Interviewer: What is the target, and where does the binder sit on it?

Designer: It is an F420-dependent oxidoreductase of the PPOX class, family TIGR03668. A 92-residue minibinder lays two helices across a highly charged patch of strands and neighbouring loops. Every structure and change in binding described here is computed, not measured.

Interviewer: The target sequence is: MEAWQTQLLEDERSGVLGTIGRNGIPQLVPVCFAFIEGDVAIAIDEKPKRGGKLARVVNMERDPRVTLLIDHYEERWEQLAWLRLECRAVVLNRGREWPTALDALRQRYPRYQEMTLESLPLIRLNLKRVVGWRWQDEQTSDDQV

The binder starts as: GRAEIRRLKRQIKRVENQLEKIDDRWDPVLDRIEEQLKAAYDAGASSSEIKAIYQEKLRVRDKYMKQLDPLMRRLDRLEARLAIAQEELAAQ

Predicted complex (target, then binder):
């Protein structure tokens, strides 16, 4: 992973998690995340409206193929970038199964220090492929004809 | 024309099948490392033991990426050629 990609993961505070929904329709959800040893940790920080499991958890248990999109938008378009992480998801039943992830999430998001994440499910995204894009890379002569 | 479009679509399908075979080969390897990581945390393994498992995962991921990247680039080129061929046919 290139240095600018690591920096984007450090700087951006939210991402969009894509899961495969029923009938193959993608489900997109904004998430908080932490990057740990090349993997991604995502906490379950809300309850389902009707009980049971959140749709994204059901989707990942059925089909573990997921993406995480992280992007930077600003009006100086030469600073535009995005990073797509193609991953294989694992839903851990209890956050205590991955204590270093709980530490990382609490360091990034102080609100998680007020939550008992140890007893809630925790998502590990096993990174398979990284796809990056930057506006500045598209402005090089390599792409001009 | 139509013959070229059919040829490109067959080539794209072959590359897609090759990508699927790469995933079929590597996903079990990653799953074994996942089981190792789970077991290490459950056993209260040291931070150095956990780090070693992560280093092995990164090495496996790098090998997977090196096999995947050339096929993804070939797929991109074939899809670009297909788009051009389809535009040319539609212009007739």
């Amino acid at each position: 992973m290139e240095a600018w990609q690591t920096q984007l993961l450090e700087d951006e505070r939210s991402g969009v998690l894509g899961t495969i929904g029923r009938n193959g329709i993608p489900q997109l959800v904004p998430v908080c995340f932490a990057f740990i040893e090349g993997d991604v940790a995502i906490a379950i920080d809300e309850k389902p409206k009707r009980g049971g499991k959140l749709a994204r958890v059901v989707n990942m248990e059925r089909d573990p193929r997921v993406t995480l999109l992280i992007d930077h938008y600003e009006e100086r378009w030469e600073q535009l970038a995005w990073l797509r992480l193609e991953c294989r998801a694992v839903v851990l039943n209890r956050g205590r199964e991955w204590p270093t992830a709980l530490d990382a999430l609490r360091q990034r998001y102080p609100r998680y220090q007020e939550m008992t994440l140890e007893s809630l499910p925790l998502i590990r995204l096993n990174l398979k492929r990284v796809v990056g894009w930057r506006w500045q890379d598209e402005q090089t002569s390599d792409d001009q004809v | 024309g139509r013959a070229e479009i059919r040829r490109l679509k067959r080539q794209i399908k072959r590359v897609e099948n090759q990508l699927e075979k790469i995933d079929d080969r590597w996903d079990p390897v990653l799953d074994r490392i996942e089981e190792q990581l789970k077991a290490a945390y459950d056993a209260g393994a040291s931070s150095s033991e956990i780090k070693a498992i992560y280093q092995e995962k990164l090495r496996v991921r790098d090998k997977y990426m090196k096999q995947l990247d050339p096929l993804m680039r070939r797929l991109d080129r074939l899809e670009a050629r297909l788009a051009i061929a389809q535009e040319e046919l539609a212009a007739q």

Each trial alters the parent sequence, meaning the best design so far. Does the Y41F variant bind the target more tightly than the starting binder?

Designer: Yes, it is predicted to bind more tightly, and it becomes the parent sequence. In the binder's first helix, Y41 rests against target W98 and P99 and hydrogen-bonds to T100. F41 lies against target R96 and E97 instead, so losing the hydroxyl may free the ring to settle there. Elsewhere, binder Y54 gains contact with target R124, while binder K51 loses its salt bridge to target E37.

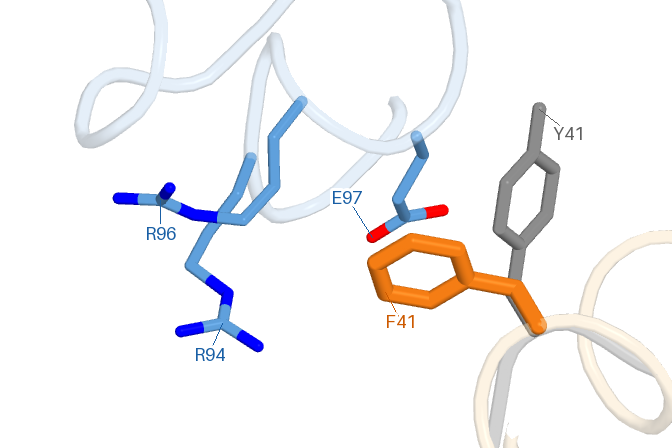
Y41F near target R94, R96 and E97, with the old binder laid onto the new pose, the old side chain gray, the new one orange and target residues blue. Throughout, dashed lines are the polar contacts of just the one model drawn; the text goes by what most predictions agree on, which may be fewer bonds.

Interviewer: What do L37F and K38R together do to the interaction?

Designer: They loosen it greatly in the prediction, so neither is kept. In the parent sequence, these first-helix residues only graze the target, L37 at R124 and K38 at N93 and E97. The variant cannot be placed reliably, and the pairing hides which substitution is responsible.

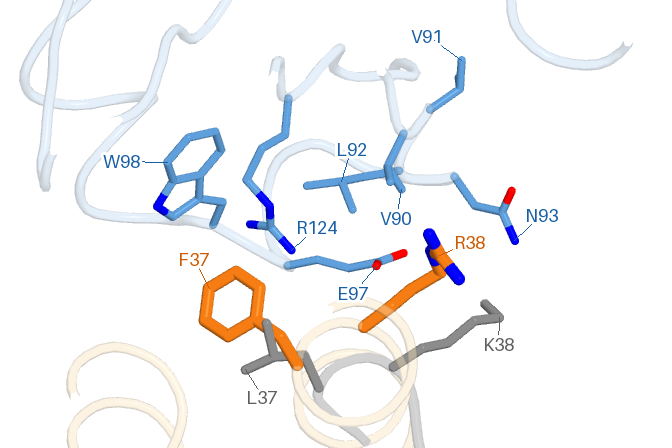
L37F and K38R on the earlier pose, near target N93, E97 and R124.

Interviewer: Should Y54K go into the affinity-maturation round?

Designer: No; it seems to undermine predicted binding severely. Y54, in the binder's second helix, lies against target E37 and R124 and hydrogen-bonds to D39. Lysine might look suited to those acidic residues, but no dependable complex emerges. It probably misses the ring's broad surface, and target R124 could repel it.

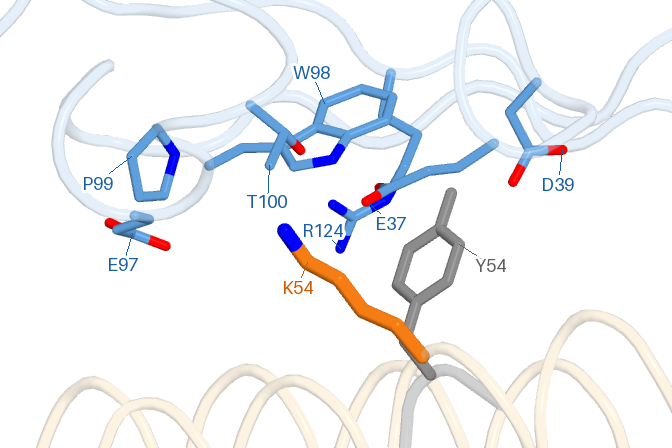
Y54K on the earlier pose, near target E37, D39 and R124.

Interviewer: Does Y54P strengthen binding?

Designer: No, modelled binding gets far weaker, and the binder's position becomes uncertain. Proline offers neither the aromatic face nor the hydroxyl that reaches target D39. It also lacks a backbone amide hydrogen, so it may distort the helix.

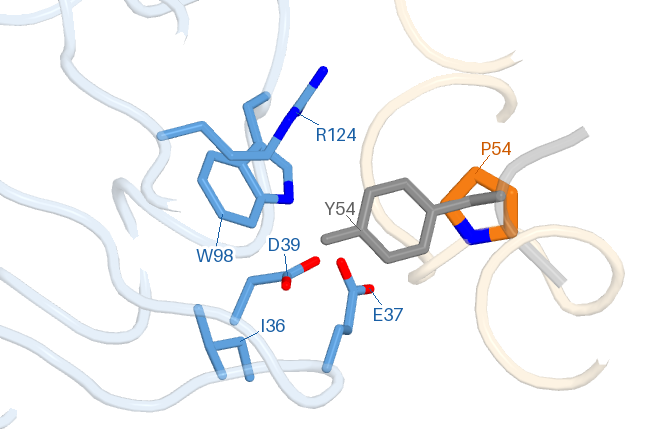
Y54P on the earlier pose, beside target E37, D39 and R124.

Interviewer: Does the E34D variant bind more tightly than the parent sequence?

Designer: No; computed binding is much weaker. From the first helix, binder E34 touches target V90, forms a salt bridge with R124 and hydrogen-bonds to N126. Aspartate keeps the charge but is one methylene shorter. The variant has no trustworthy placement, so insufficient reach is only a likely explanation.

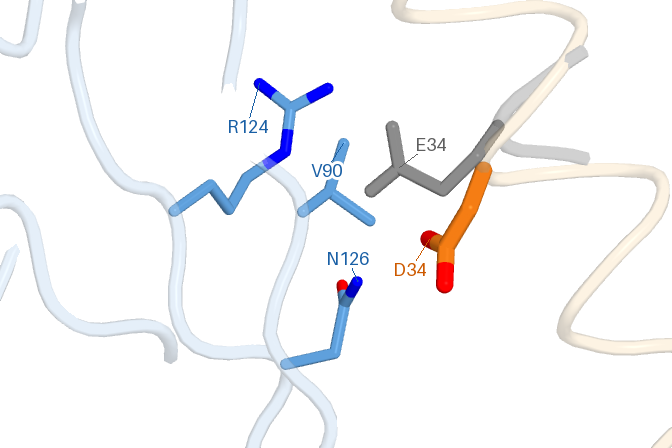
E34D on the earlier pose, near target V90, R124 and N126.

Interviewer: Tell me what D23W with K38Y does to the interaction.

Designer: The pair is predicted to loosen it sharply and is dropped. Binder D23, in the first helix, forms salt bridges with target K128 and R129, which tryptophan cannot do. Binder K38 has only marginal contact to lose. Removing the acid is a plausible cause, but the new arrangement is unresolved and neither substitution is isolated.

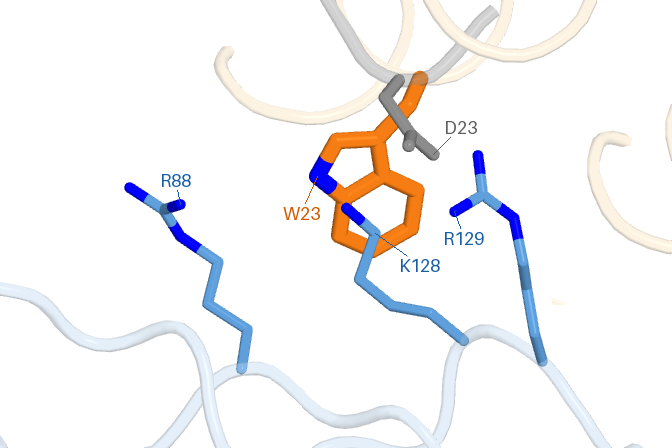
D23W on the earlier pose, near target R88, K128 and R129.

Interviewer: Should L37R and Y64I go forward together?

Designer: No; they seem to undermine computed binding badly, leaving no convincing complex. L37R would bring a positive charge near target R124, while Y64I removes a second-helix ring that leans on target K128. Either or both could matter.

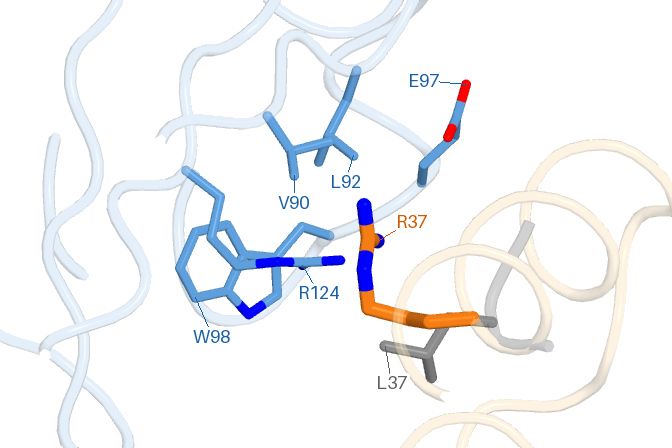
L37R on the earlier pose, near target V90, W98 and R124.

Interviewer: Does L30I strengthen binding?

Designer: No, binding is expected to get much weaker. Binder L30, in the first helix, sits against target K128, and where isoleucine would sit is unclear. It has the same volume but branches closer to the backbone, which may spoil the fit or make the helix less stable.

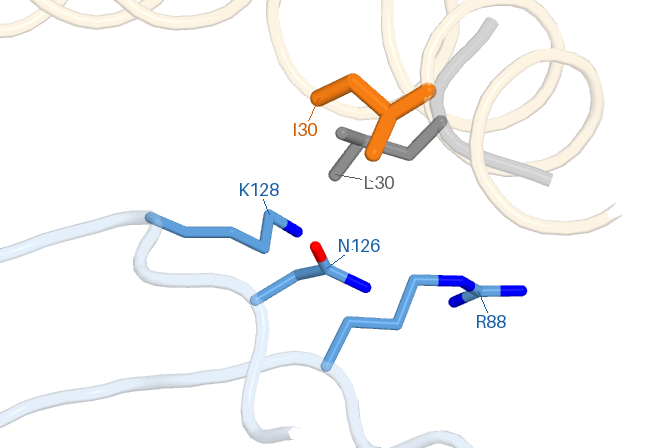
L30I on the earlier pose, near target R88, N126 and K128.

Interviewer: Does the R61N variant hold the target more tightly than the parent sequence?

Designer: No; predicted binding is far weaker. From the second helix, binder R61 forms a salt bridge with target D39, hydrogen-bonds to the backbone of G38, and lies along G38 and L127. The variant finds no well-defined position. Asparagine is neutral and probably too short to take over those roles.

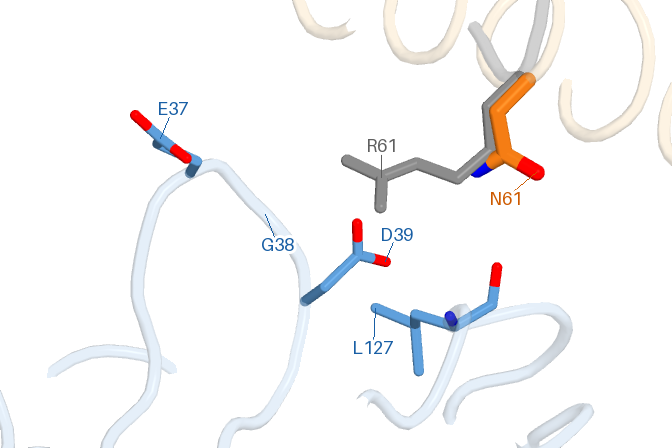
R61N on the earlier pose, near target G38, D39 and L127.

Interviewer: What does Y54Q do to the interaction?

Designer: It loosens the modelled interaction drastically, with no reliable new contacts to inspect. Glutamine can donate a hydrogen bond, but has no ring to lay against target E37 and R124. Taken with lysine and proline, this suggests that tyrosine's shape matters and polarity alone is insufficient.

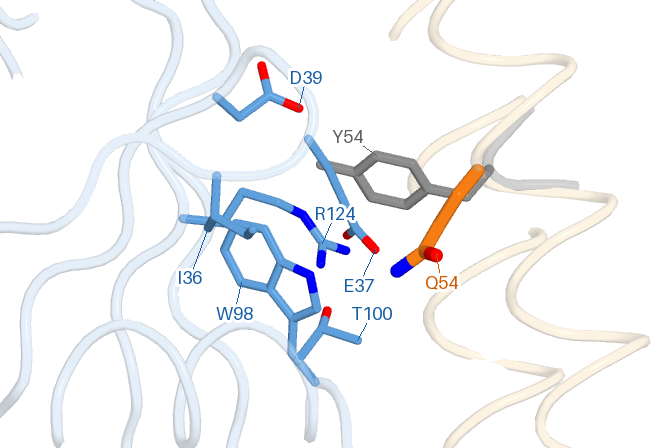
Y54Q on the earlier pose, among target E37, D39, W98 and R124.

Interviewer: Does R61T belong in affinity maturation?

Designer: No; it appears to undermine predicted binding heavily, and the binding geometry is left in doubt. Like asparagine, threonine is short and uncharged, so it cannot form the salt bridge to target D39 and is unlikely to reach the G38 backbone.

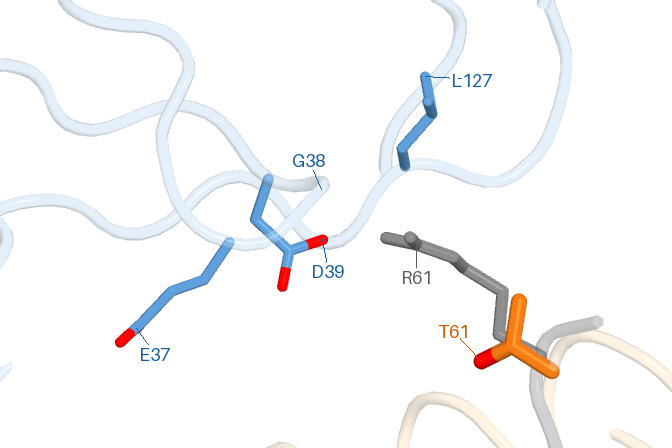
R61T on the earlier pose, beside target G38, D39 and L127.

Interviewer: Does E34F strengthen the binder's grip?

Designer: No, computed binding gets far weaker, without a settled arrangement. Phenylalanine could in principle cover target V90, but cannot replace the polar bonds to R124 and N126. Together with E34D, this suggests the position needs both charge and length.

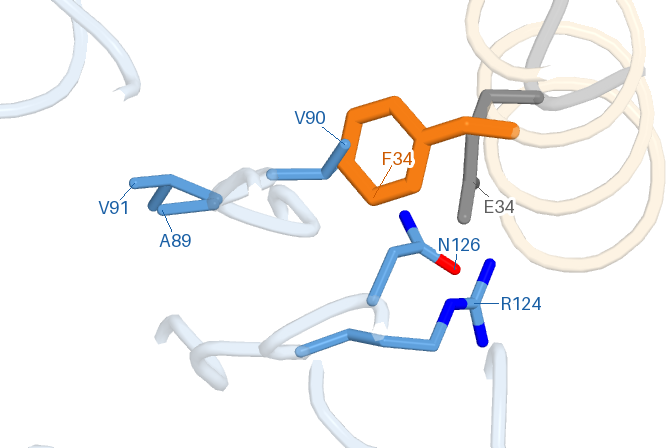
E34F on the earlier pose, beside target V90, R124 and N126.

Interviewer: Is the R61Q variant a tighter binder than the parent sequence?

Designer: No; it is predicted to bind much more weakly, and its placement is unreliable. Glutamine reaches farther than asparagine or threonine, yet that does not rescue it. Target D39 and the neighbouring backbone seem to favor arginine's long, positively charged side chain.

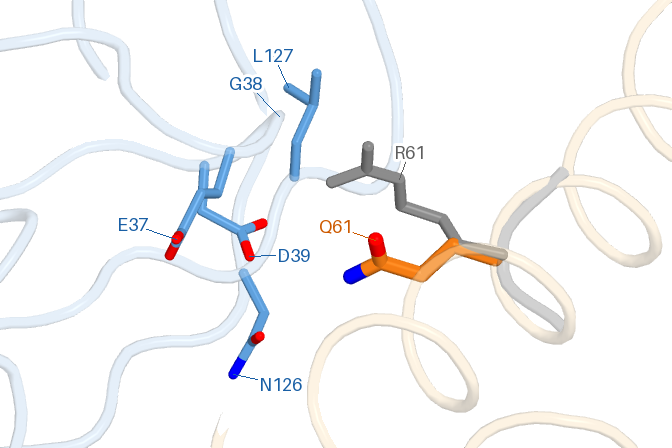
R61Q on the earlier pose, among target G38, D39, N126 and L127.

Interviewer: Say what L37M does to the interaction.

Designer: It loosens it greatly in the prediction, so the parent sequence still carries only Y41F. Binder L37 merely brushes target R124, and methionine is also hydrophobic, yet no credible complex results. The contacts do not explain this. It does show that changing L37 alone can be costly, which may bear on the earlier paired substitutions there.

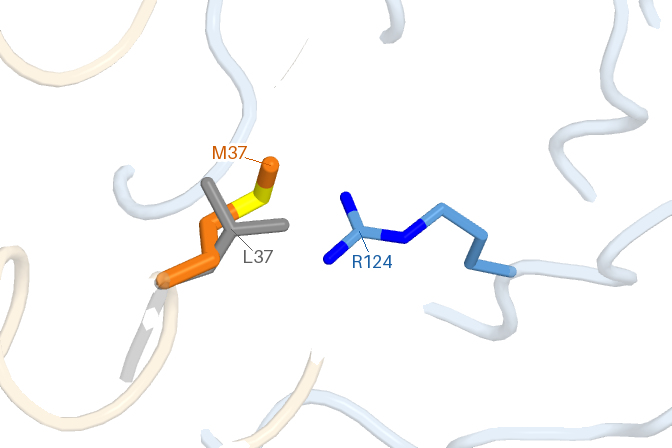
L37M on the earlier pose, next to target R124.

Interviewer: Should F41W and Y64F go into the affinity-maturation round?

Designer: Yes; together they seem to boost predicted binding greatly, and both join the parent sequence. Binder W41 lies against target R96 and E97, as F41 does, and its larger ring may cover them better. Binder Y64 leans on target K128, whereas F64 makes no persistent contact. Binder L30 also leaves target K128, and binder R61 loses its packing against target G38 but keeps the hydrogen bond. Tryptophan is a tempting explanation, but the gain belongs to the pair.

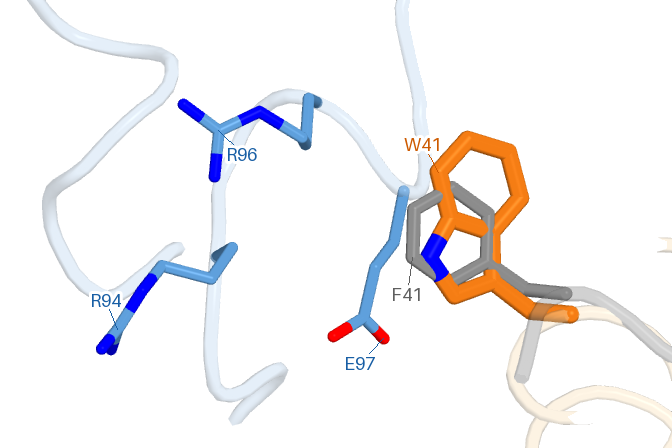
F41W near target R94, R96 and E97.

Interviewer: Does L68D strengthen binding?

Designer: No, modelled binding gets weaker, so leucine stays. In the second helix, binder L68 rests against target R129. Aspartate keeps that contact and adds a salt bridge, and binder F64 now touches target K128. However, binder W26 loses contact with target K128, and binder L30 with target R88 and N126. An exposed salt bridge often yields little because water competes for both charges, and here it may not repay the lost packing.

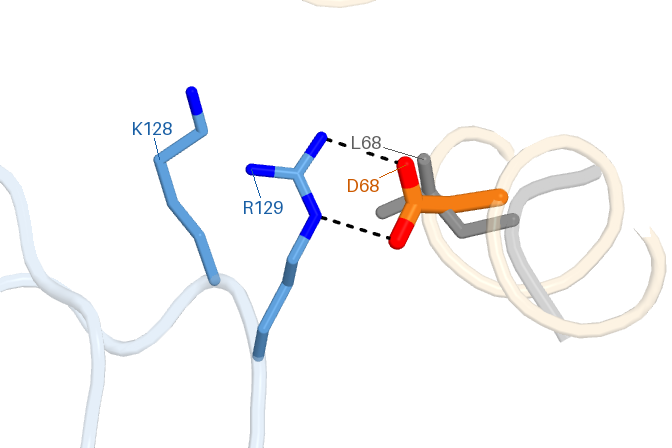
L68D near target K128 and R129.

Interviewer: Which design is best overall?

Designer: The one with Y41W, reached through phenylalanine, and Y64F. It is predicted to bind far better than the start, with a confidently modelled interface. Its sequence is: GRAEIRRLKRQIKRVENQLEKIDDRWDPVLDRIEEQLKAAWDAGASSSEIKAIYQEKLRVRDKFMKQLDPLMRRLDRLEARLAIAQEELAAQ

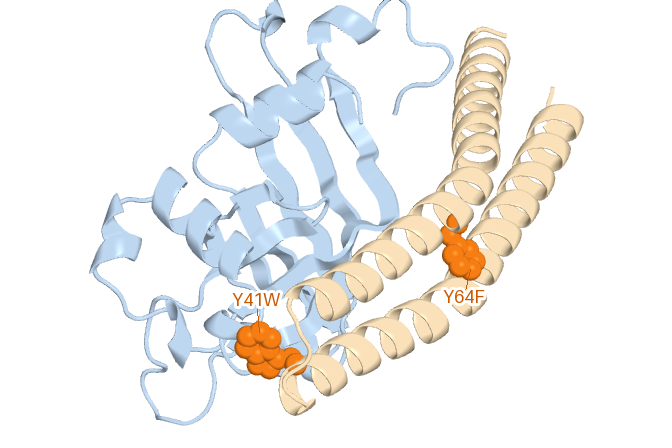
The whole final complex, with the target pale blue, the binder pale orange and the changed side chains, W41 and F64, as orange spheres.

Interviewer: What does this target want from a binder?

Designer: The predictions favor acids along the first helix facing the target's basic strands: binder D23, D27 and D31 toward target R88, K128 and R129, and a full-length glutamate at binder position 34 for target R124 and N126. On the second helix, they favor binder Y54 and R61 around target D39, apparently for combining packing with polar bonds. Binder K57 also pairs with that acid, though it, D27 and D31 are never varied.

At binder position 41, they favor an aromatic ring without a hydroxyl against target R96 and E97, best as tryptophan accompanied by binder F64. Binder W26, L30, M65, L68 and M72 supply nonpolar packing around target R88 and the strand from N126 to R129.

They argue against shortening or neutralizing the binder's E34 or R61, removing its Y54 ring, or trading L68 for an acid just to gain a salt bridge. Even mild-looking replacements of the leucines at 30 and 37 carry a large predicted cost.